Reading a minibinder's interface, mutation by mutation

A histidine near the start of the target's chain brings an aromatic ring to the site, one that can both pack and hydrogen-bond. The target is a beta-lactamase hydrolase-like protein phosphatase-like domain-containing protein from Rhodanobacteraceae, and the binder is a 66-residue minibinder that faces it with two helices.

Target sequence: MNAYLPHQCCPENRLFCGGQPDEAQLADFAAAHPGGCVINLRPASETGDWDEAAVAKRLGLAYASVPVAGPQDLTQANAAAFARALEAHRGSPMLIHCATGQRVGALLALKAAWVDGCGTADALVAGRSGGLTALEPQVLDLLSRR

Starting binder: HNLLLSIEEMEQKFIEFVDGALDALYLIRQEFPKDSEEAKLISKMHKNIDKMIKDFEKLMERLENQ

The predicted pose of the binder on its target:
Amino acid sequence: MNAYLPHQCCPENRLFCGGQPDEAQLADFAAAHPGGCVINLRPASETGDWDEAAVAKRLGLAYASVPVAGPQDLTQANAAAFARALEAHRGSPMLIHCATGQRVGALLALKAAWVDGCGTADALVAGRSGGLTALEPQVLDLLSRR
Amino acid sequence: HNLLLSIEEMEQKFIEFVDGALDALYLIRQEFPKDSEEAKLISKMHKNIDKMIKDFEKLMERLENQ
Repeated sequence: MNAYLPHQCCPENRLFCGGQPDEAQLADFAAAHPGGCVINLRPASETGDWDEAAVAKRLGLAYASVPVAGPQDLTQANAAAFARALEAHRGSPMLIHCATGQRVGALLALKAAWVDGCGTADALVAGRSGGLTALEPQVLDLLSRR
Repeated sequence: HNLLLSIEEMEQKFIEFVDGALDALYLIRQEFPKDSEEAKLISKMHKNIDKMIKDFEKLMERLENQ
């Protein structure tokens, strides 16, 4: 299996989660997965002059942004926004990333719990399948407040 | 103490450092205008952090190939 992302995890077929790709990695994804989508969790201020949306467009990829800067942005509203982005591109290959992959795993867990109604254990499994490691204690804390 | 377990521990420490730095820079960034010298400095720090992430990944690959 080709790795299109640093720290790549594949929680299900044609769903790739990880850290920041470069242009060559995006091109590899686009060539292997025509009609694919990129979902970027990095706020625009975090990436400076890198215009990933423009790169994705040139490659024929759909592009969505769900900015999550850190733990303060791990909210029900952002879990819902993430769920809507996934639904909007259901059936398409997806490349979901932040800087290191942790925010992706965190949102997968929060979506499972807060949008899909899964229990905490199943939510953490969903998060780990997407690469959740370092942020897991903060995710668990958020899930435990209910 | 197994080398593979140590590699995972080192990687987790680096990821925590990076994510913390990115979060702190985002919060600081909100205090300054878009075209300020402070915003430009933060932008340079983001580029440096991205380079550190790539270099760390190369280092981990080389360590795993020993």

Every structure and outcome here is computed, and none is measured. Each candidate is compared with the template, the best design so far, which at first is the starting binder. All mutations are in the binder.

Val18, on the binder's first helix, packs against the target's Thr100. With Val18Ile, is binding tightened or loosened?

Prediction: Loosened, by the look of it. The candidate has no reliable placement on the target. Isoleucine adds just one carbon, so space here may be tight.

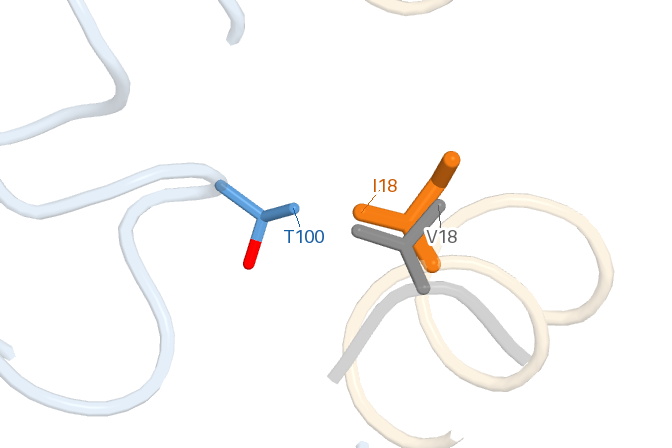
Val18Ile beside the target's Thr100, with the old side chain gray, the new one orange and the target blue. Dashes in these pictures mark polar contacts in a single prediction; the discussion ignores those that don't recur across predictions.

Glu11 packs against and hydrogen-bonds to the target's His7, Glu16 grazes its Ala134, and Glu57, on the second helix, rests on its Pro6. If Glu11Gln, Glu16Arg and Glu57Lys went in, would the complex be more or less stable?

Prediction: Less stable. Arg16 packs against Ala134, but Gln11 keeps no steady contact and Lys57 only brushes the target's Gln25. Losing hold around Pro6 and His7 may be the cost.

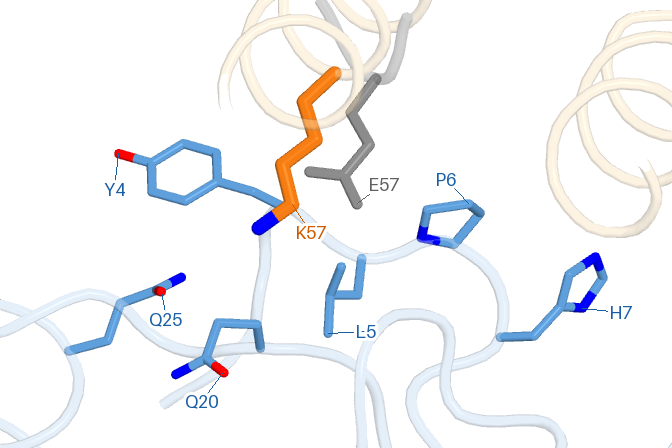
Glu57Lys with the target's Pro6, His7, Gln20 and Gln25.

On the first helix, Gln12 packs against and hydrogen-bonds to the target's Thr133, while Tyr26 lies on its Pro43 and Ala69. Is a candidate with Gln12Asn and Tyr26Arg worse at binding than the template?

Prediction: Yes, it is worse, and its position is uncertain. Asparagine may fall short of Thr133, or arginine may suit the nonpolar patch poorly.

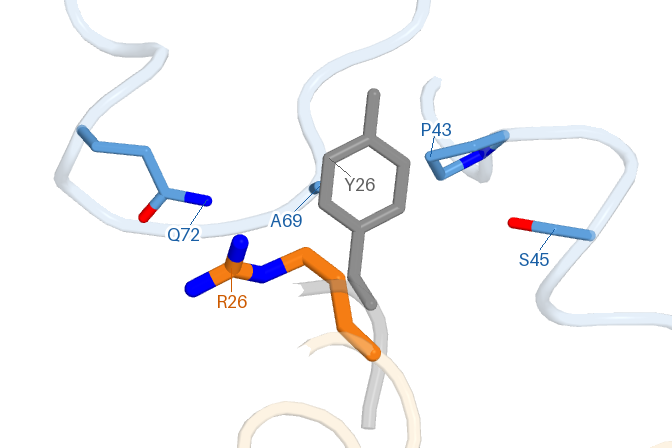
Tyr26Arg with the target's Pro43, Ser45, Ala69 and Gln72.

The binder's Asp19 hydrogen-bonds to Thr100 and packs against it and Gln102. On the second helix, Lys47 forms a salt bridge with the target's Asp49, and Ile53 skims its Ala99 and Thr100. Were the binder to carry Asp19His, Lys47Arg and Ile53Tyr, how would it fare?

Prediction: Likely far worse than the template, with no convincing docked arrangement. Two new rings near Thr100 could crowd it, though no single mutation can be blamed.

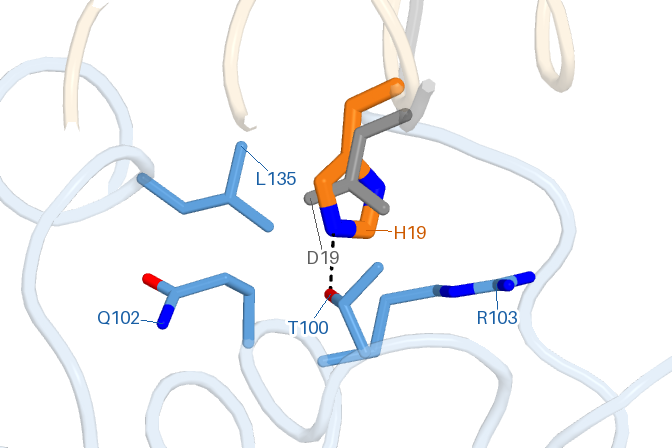
Asp19His with the target's Thr100, Gln102, Arg103 and Leu135.

The binder's Tyr26 covers the target's Pro43 and Ala69. With Tyr26Met alone, is binding tightened or loosened?

Prediction: Greatly loosened, it appears, and the binder finds no dependable position. Methionine is hydrophobic too, so this patch probably wants something particular to tyrosine, such as its broad, rigid ring.

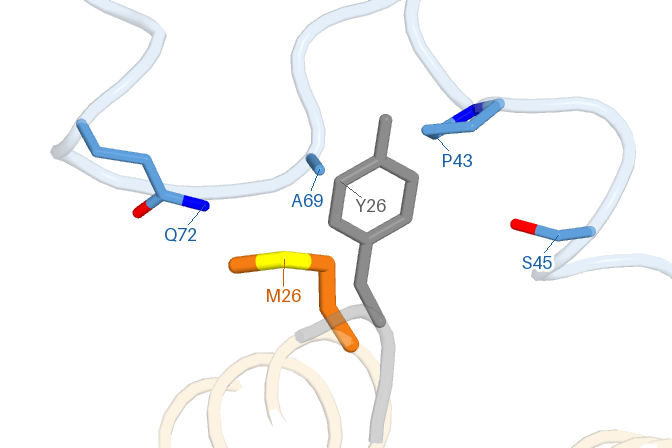
Tyr26Met with the target's Pro43, Ser45, Ala69 and Gln72.

Asp23, on the first helix, touches the target's Gly70 and hydrogen-bonds to its Gln72. If Asp23Phe went in, would the complex be more or less stable?

Prediction: More stable. Phe23 spreads across Ala69, Gly70, Pro71 and Gln72, although the binder's Val18 loses touch with Thr100. Glycine leaves the backbone exposed, and alanine and proline offer nonpolar surface, so a flat ring plausibly gains more than the hydrogen bond was worth. Asp23Phe joins the template.

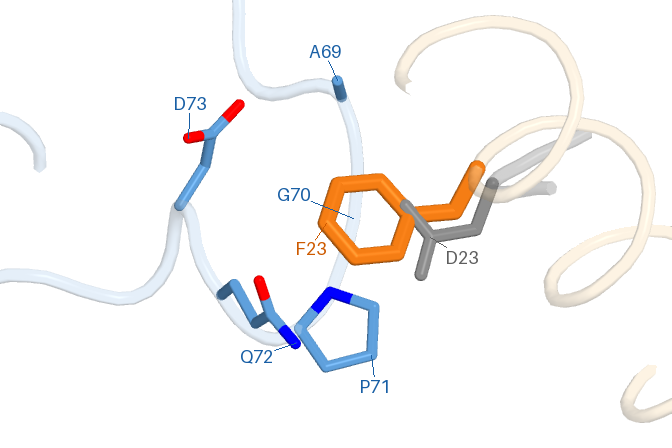
Asp23Phe with the target's Ala69, Gly70, Pro71 and Gln72.

In this template, Ile15 packs against the target's Gln102, Tyr26 against its Pro43 and Ala69, and Glu57 against its Pro6. Is a candidate with Ile15Tyr, Tyr26Gln and Glu57Arg worse at binding?

Prediction: Yes, far worse, with no trustworthy placement. Removing the ring at 26 is a suspect given the methionine result, but added bulk at 15 or reversed charge at 57 could contribute.

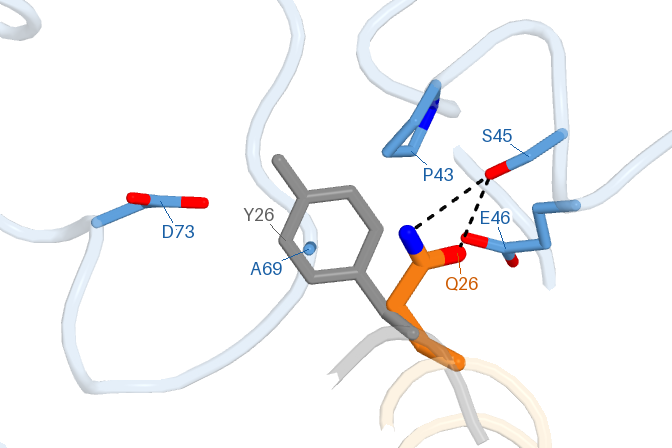
Tyr26Gln with the target's Pro43, Ser45, Glu46 and Ala69.

The binder's Asp19 sits against the target's Thr100 and hydrogen-bonds to it. Were the binder to carry Asp19Gln, how would it fare?

Prediction: Likely worse than the template. Gln19 keeps the hydrogen bond but not the packing. Elsewhere, the binder's His46 gains a hydrogen bond to the backbone of the target's Glu46, and Glu57 engages His7. These mixed changes do not clearly explain the decline.

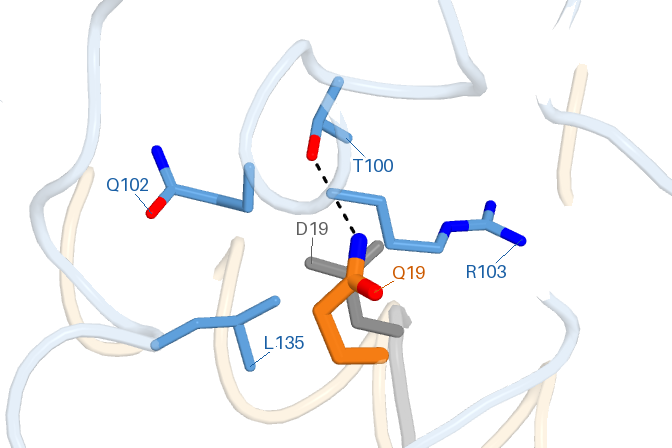
Asp19Gln with the target's Thr100, Gln102, Arg103 and Leu135.

The binder's Leu22 packs against the target's Glu46, and Arg29 just reaches its Ser45. With Leu22Ala and Arg29Pro, is binding tightened or loosened?

Prediction: Sharply loosened, by the look of it, and the docking is unresolved. Alanine removes most of a packing side chain, while proline cannot donate the backbone hydrogen bond a helix relies on. Either could be responsible.

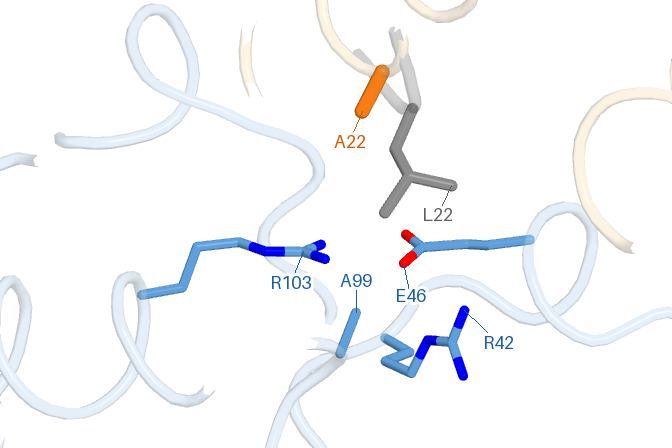
Leu22Ala, overlaid on the template's pose, with the target's Arg42, Glu46, Ala99 and Arg103.

The binder's Glu57 leans on the target's Pro6. If Glu57Trp went in, would the complex be more or less stable?

Prediction: About equally stable. Trp57 packs against His7 instead, and the binder's His46 hydrogen-bonds to the backbone of the target's Glu46. One packing partner seems to substitute for another, and the template keeps Glu57.

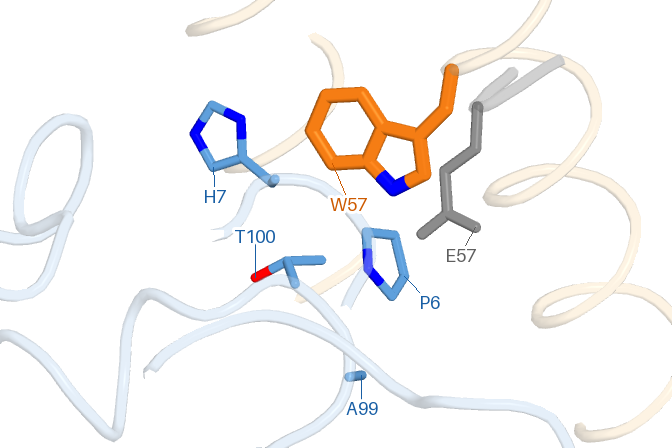
Glu57Trp with the target's Pro6, His7, Ala99 and Thr100.

His46, on the binder's second helix, packs against the target's Glu46. Is the His46Arg candidate worse at binding than the template?

Prediction: Yes, much worse, and it has no credible position on the target. A positive charge beside a glutamate looks attractive, but arginine may be too long for this spot.

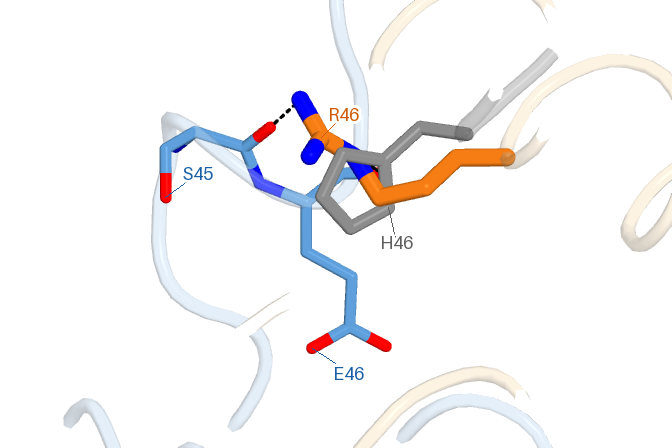
His46Arg with the target's Ser45 and Glu46.

The template's Glu11 now only grazes the target's His7, and its His46 rests on the target's Glu46. Were the binder to carry Glu11Ala and His46Asn, how would it fare?

Prediction: Likely better than the template. Ala11 has no lasting contact, Asn46 hydrogen-bonds to the backbone of the target's Ser45, and Glu57 gains a hydrogen bond to His7. A compact polar group may fit at 46 where arginine does not, though neither mutation is tested alone. Both enter the template.

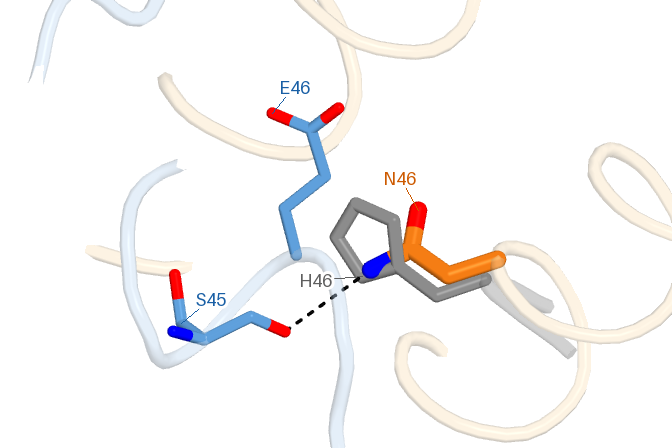
His46Asn with the target's Ser45 and Glu46.

Ala11 makes no steady contact, Asp19 packs against and hydrogen-bonds to the target's Thr100, and Glu57 touches its Pro6 and His7, hydrogen-bonding to the latter. With Ala11Glu, Asp19Gln and Glu57Tyr, is binding tightened or loosened?

Prediction: Loosened, it seems. Glu11 barely reaches His7, Gln19 only skims Thr100, Arg103 and Leu135, and Tyr57 packs against His7 without a hydrogen bond. The binder's Ile15 and Ile53 gain packing, but Glu16 leaves Ala134 and Lys47 loses its salt bridge to Asp49. The lost polar contacts may outweigh the gains.

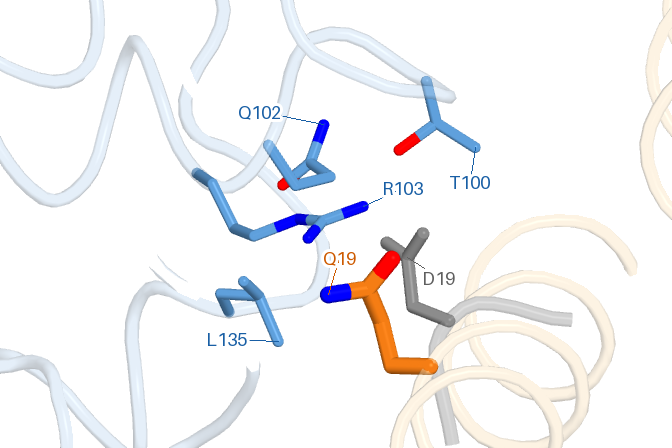
Asp19Gln with the target's Thr100, Gln102, Arg103 and Leu135.

The template still has Ala11 with no steady partner, Asp19 bonded to the target's Thr100, and Ile53 in faint contact with its Ala99 and Thr100. If Ala11Glu, Asp19Gln and Ile53Met went in, would the complex be more or less stable?

Prediction: More stable. Glu11 packs against and hydrogen-bonds to His7, Gln19 lies on Gln102 and Leu135, and Met53 settles on Ala99. Along the first helix, Gln12 hydrogen-bonds to Thr133, Ile15 meets His7 and Val18 regains Thr100. In exchange, Phe23 leaves Gln72, Tyr26 leaves Pro43 and Asn46 loses its bond to Ser45.

Flexible methionine may let the binder seat differently. However, this candidate also differs from the previous one in keeping Glu57, so Met53 cannot take sole credit. All three mutations enter the template.

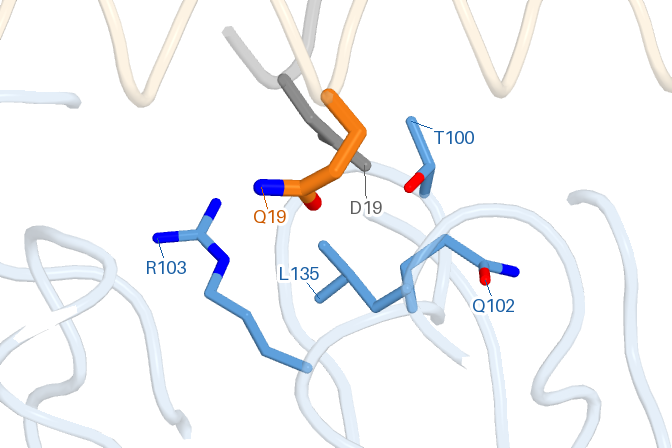
Asp19Gln with the target's Thr100, Gln102, Arg103 and Leu135.

The restored Glu11 lies against the target's His7 and hydrogen-bonds to it. Is the Glu11Phe candidate worse at binding than the template?

Prediction: Yes, far worse. Phe11 still packs against His7 but cannot hydrogen-bond. Ile15 loses His7, Glu16 loses Ala134 and Gln19 trades Leu135 for a bond to Thr100, while Tyr26 and Asn46 gain packing. Since an earlier template tolerates alanine here, the ring's bulk may matter as much as the missing bond.

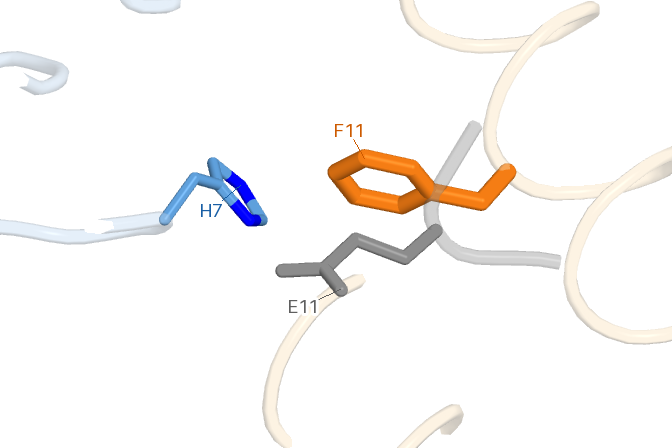
Glu11Phe beside the target's His7.

The binder's Leu22 rests on the target's Glu46, and Tyr26 on its Ala69 and Gly70. Were the binder to carry Leu22Gln and Tyr26Arg, how would it fare?

Prediction: Likely far worse than the template, with no well-defined placement. Neighbouring packing side chains both turn more polar, which probably undermines this end of the helix, though their shares cannot be separated.

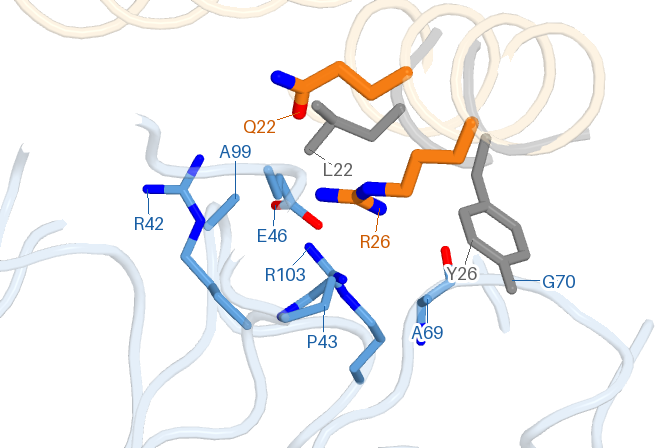
Tyr26Arg and Leu22Gln, overlaid on the template's pose, with the target's Pro43, Glu46, Ala69 and Gly70.

The binder's Glu57 packs against the target's Pro6. With Glu57Asp, is binding tightened or loosened?

Prediction: Greatly loosened, by the look of it. Asp57 hydrogen-bonds to His7 but leaves Pro6. Phe23 loses Arg103 and Leu135, and Glu16 loses Ala134, while Phe23, Tyr26 and Asn46 recover earlier contacts. The shorter side chain may shift the binder, but the contacts do not fully explain so large a drop.

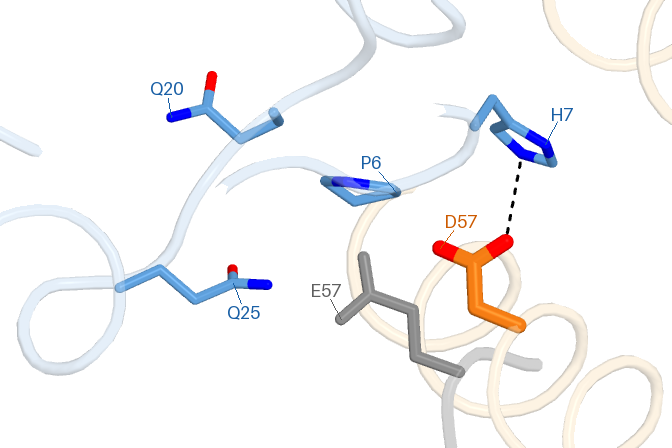
Glu57Asp with the target's Pro6, His7, Gln20 and Gln25.

The best design overall carries Asp19Gln, Asp23Phe, His46Asn and Ile53Met, with Glu11 back as it began. It is predicted to bind far better than the starting binder, and its modelled interface is confident.

Final binder: HNLLLSIEEMEQKFIEFVQGALFALYLIRQEFPKDSEEAKLISKMNKNIDKMMKDFEKLMERLENQ

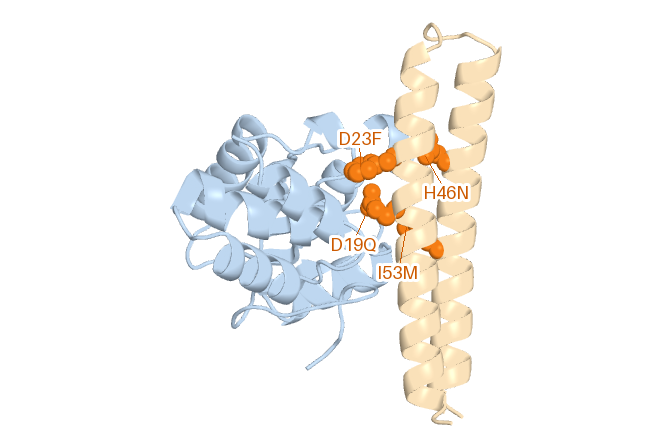
The final complex, with the target pale blue, the binder pale orange and side chains that differ from the start as orange spheres.

What does this target want? The predictions favor aromatic rings at binder positions 23 and 26, covering the target's Ala69 to Pro71 stretch, with leucine at 22 against its Glu46. Around the target's His7 and Pro6, they favor glutamates at 11 and 57, although tryptophan serves about as well at 57. Valine suits position 18, beside Thr100.

Asn46, Gln19 and Met53 are favored only in combinations, and Gln19 alone is predicted to weaken binding. The final model also keeps Gln12 bonded to the target's Thr133, Ile15 packed among its His7, Thr100 and Gln102, and a salt bridge from the untested Asp50 to its Arg42.

The predictions argue against replacing Tyr26, and against isoleucine at 18, arginine at 46, phenylalanine at 11 and aspartate at 57. Here they favor side chains whose size and shape fit, since keeping a charge or adding a hydrogen bond does not ensure a better result.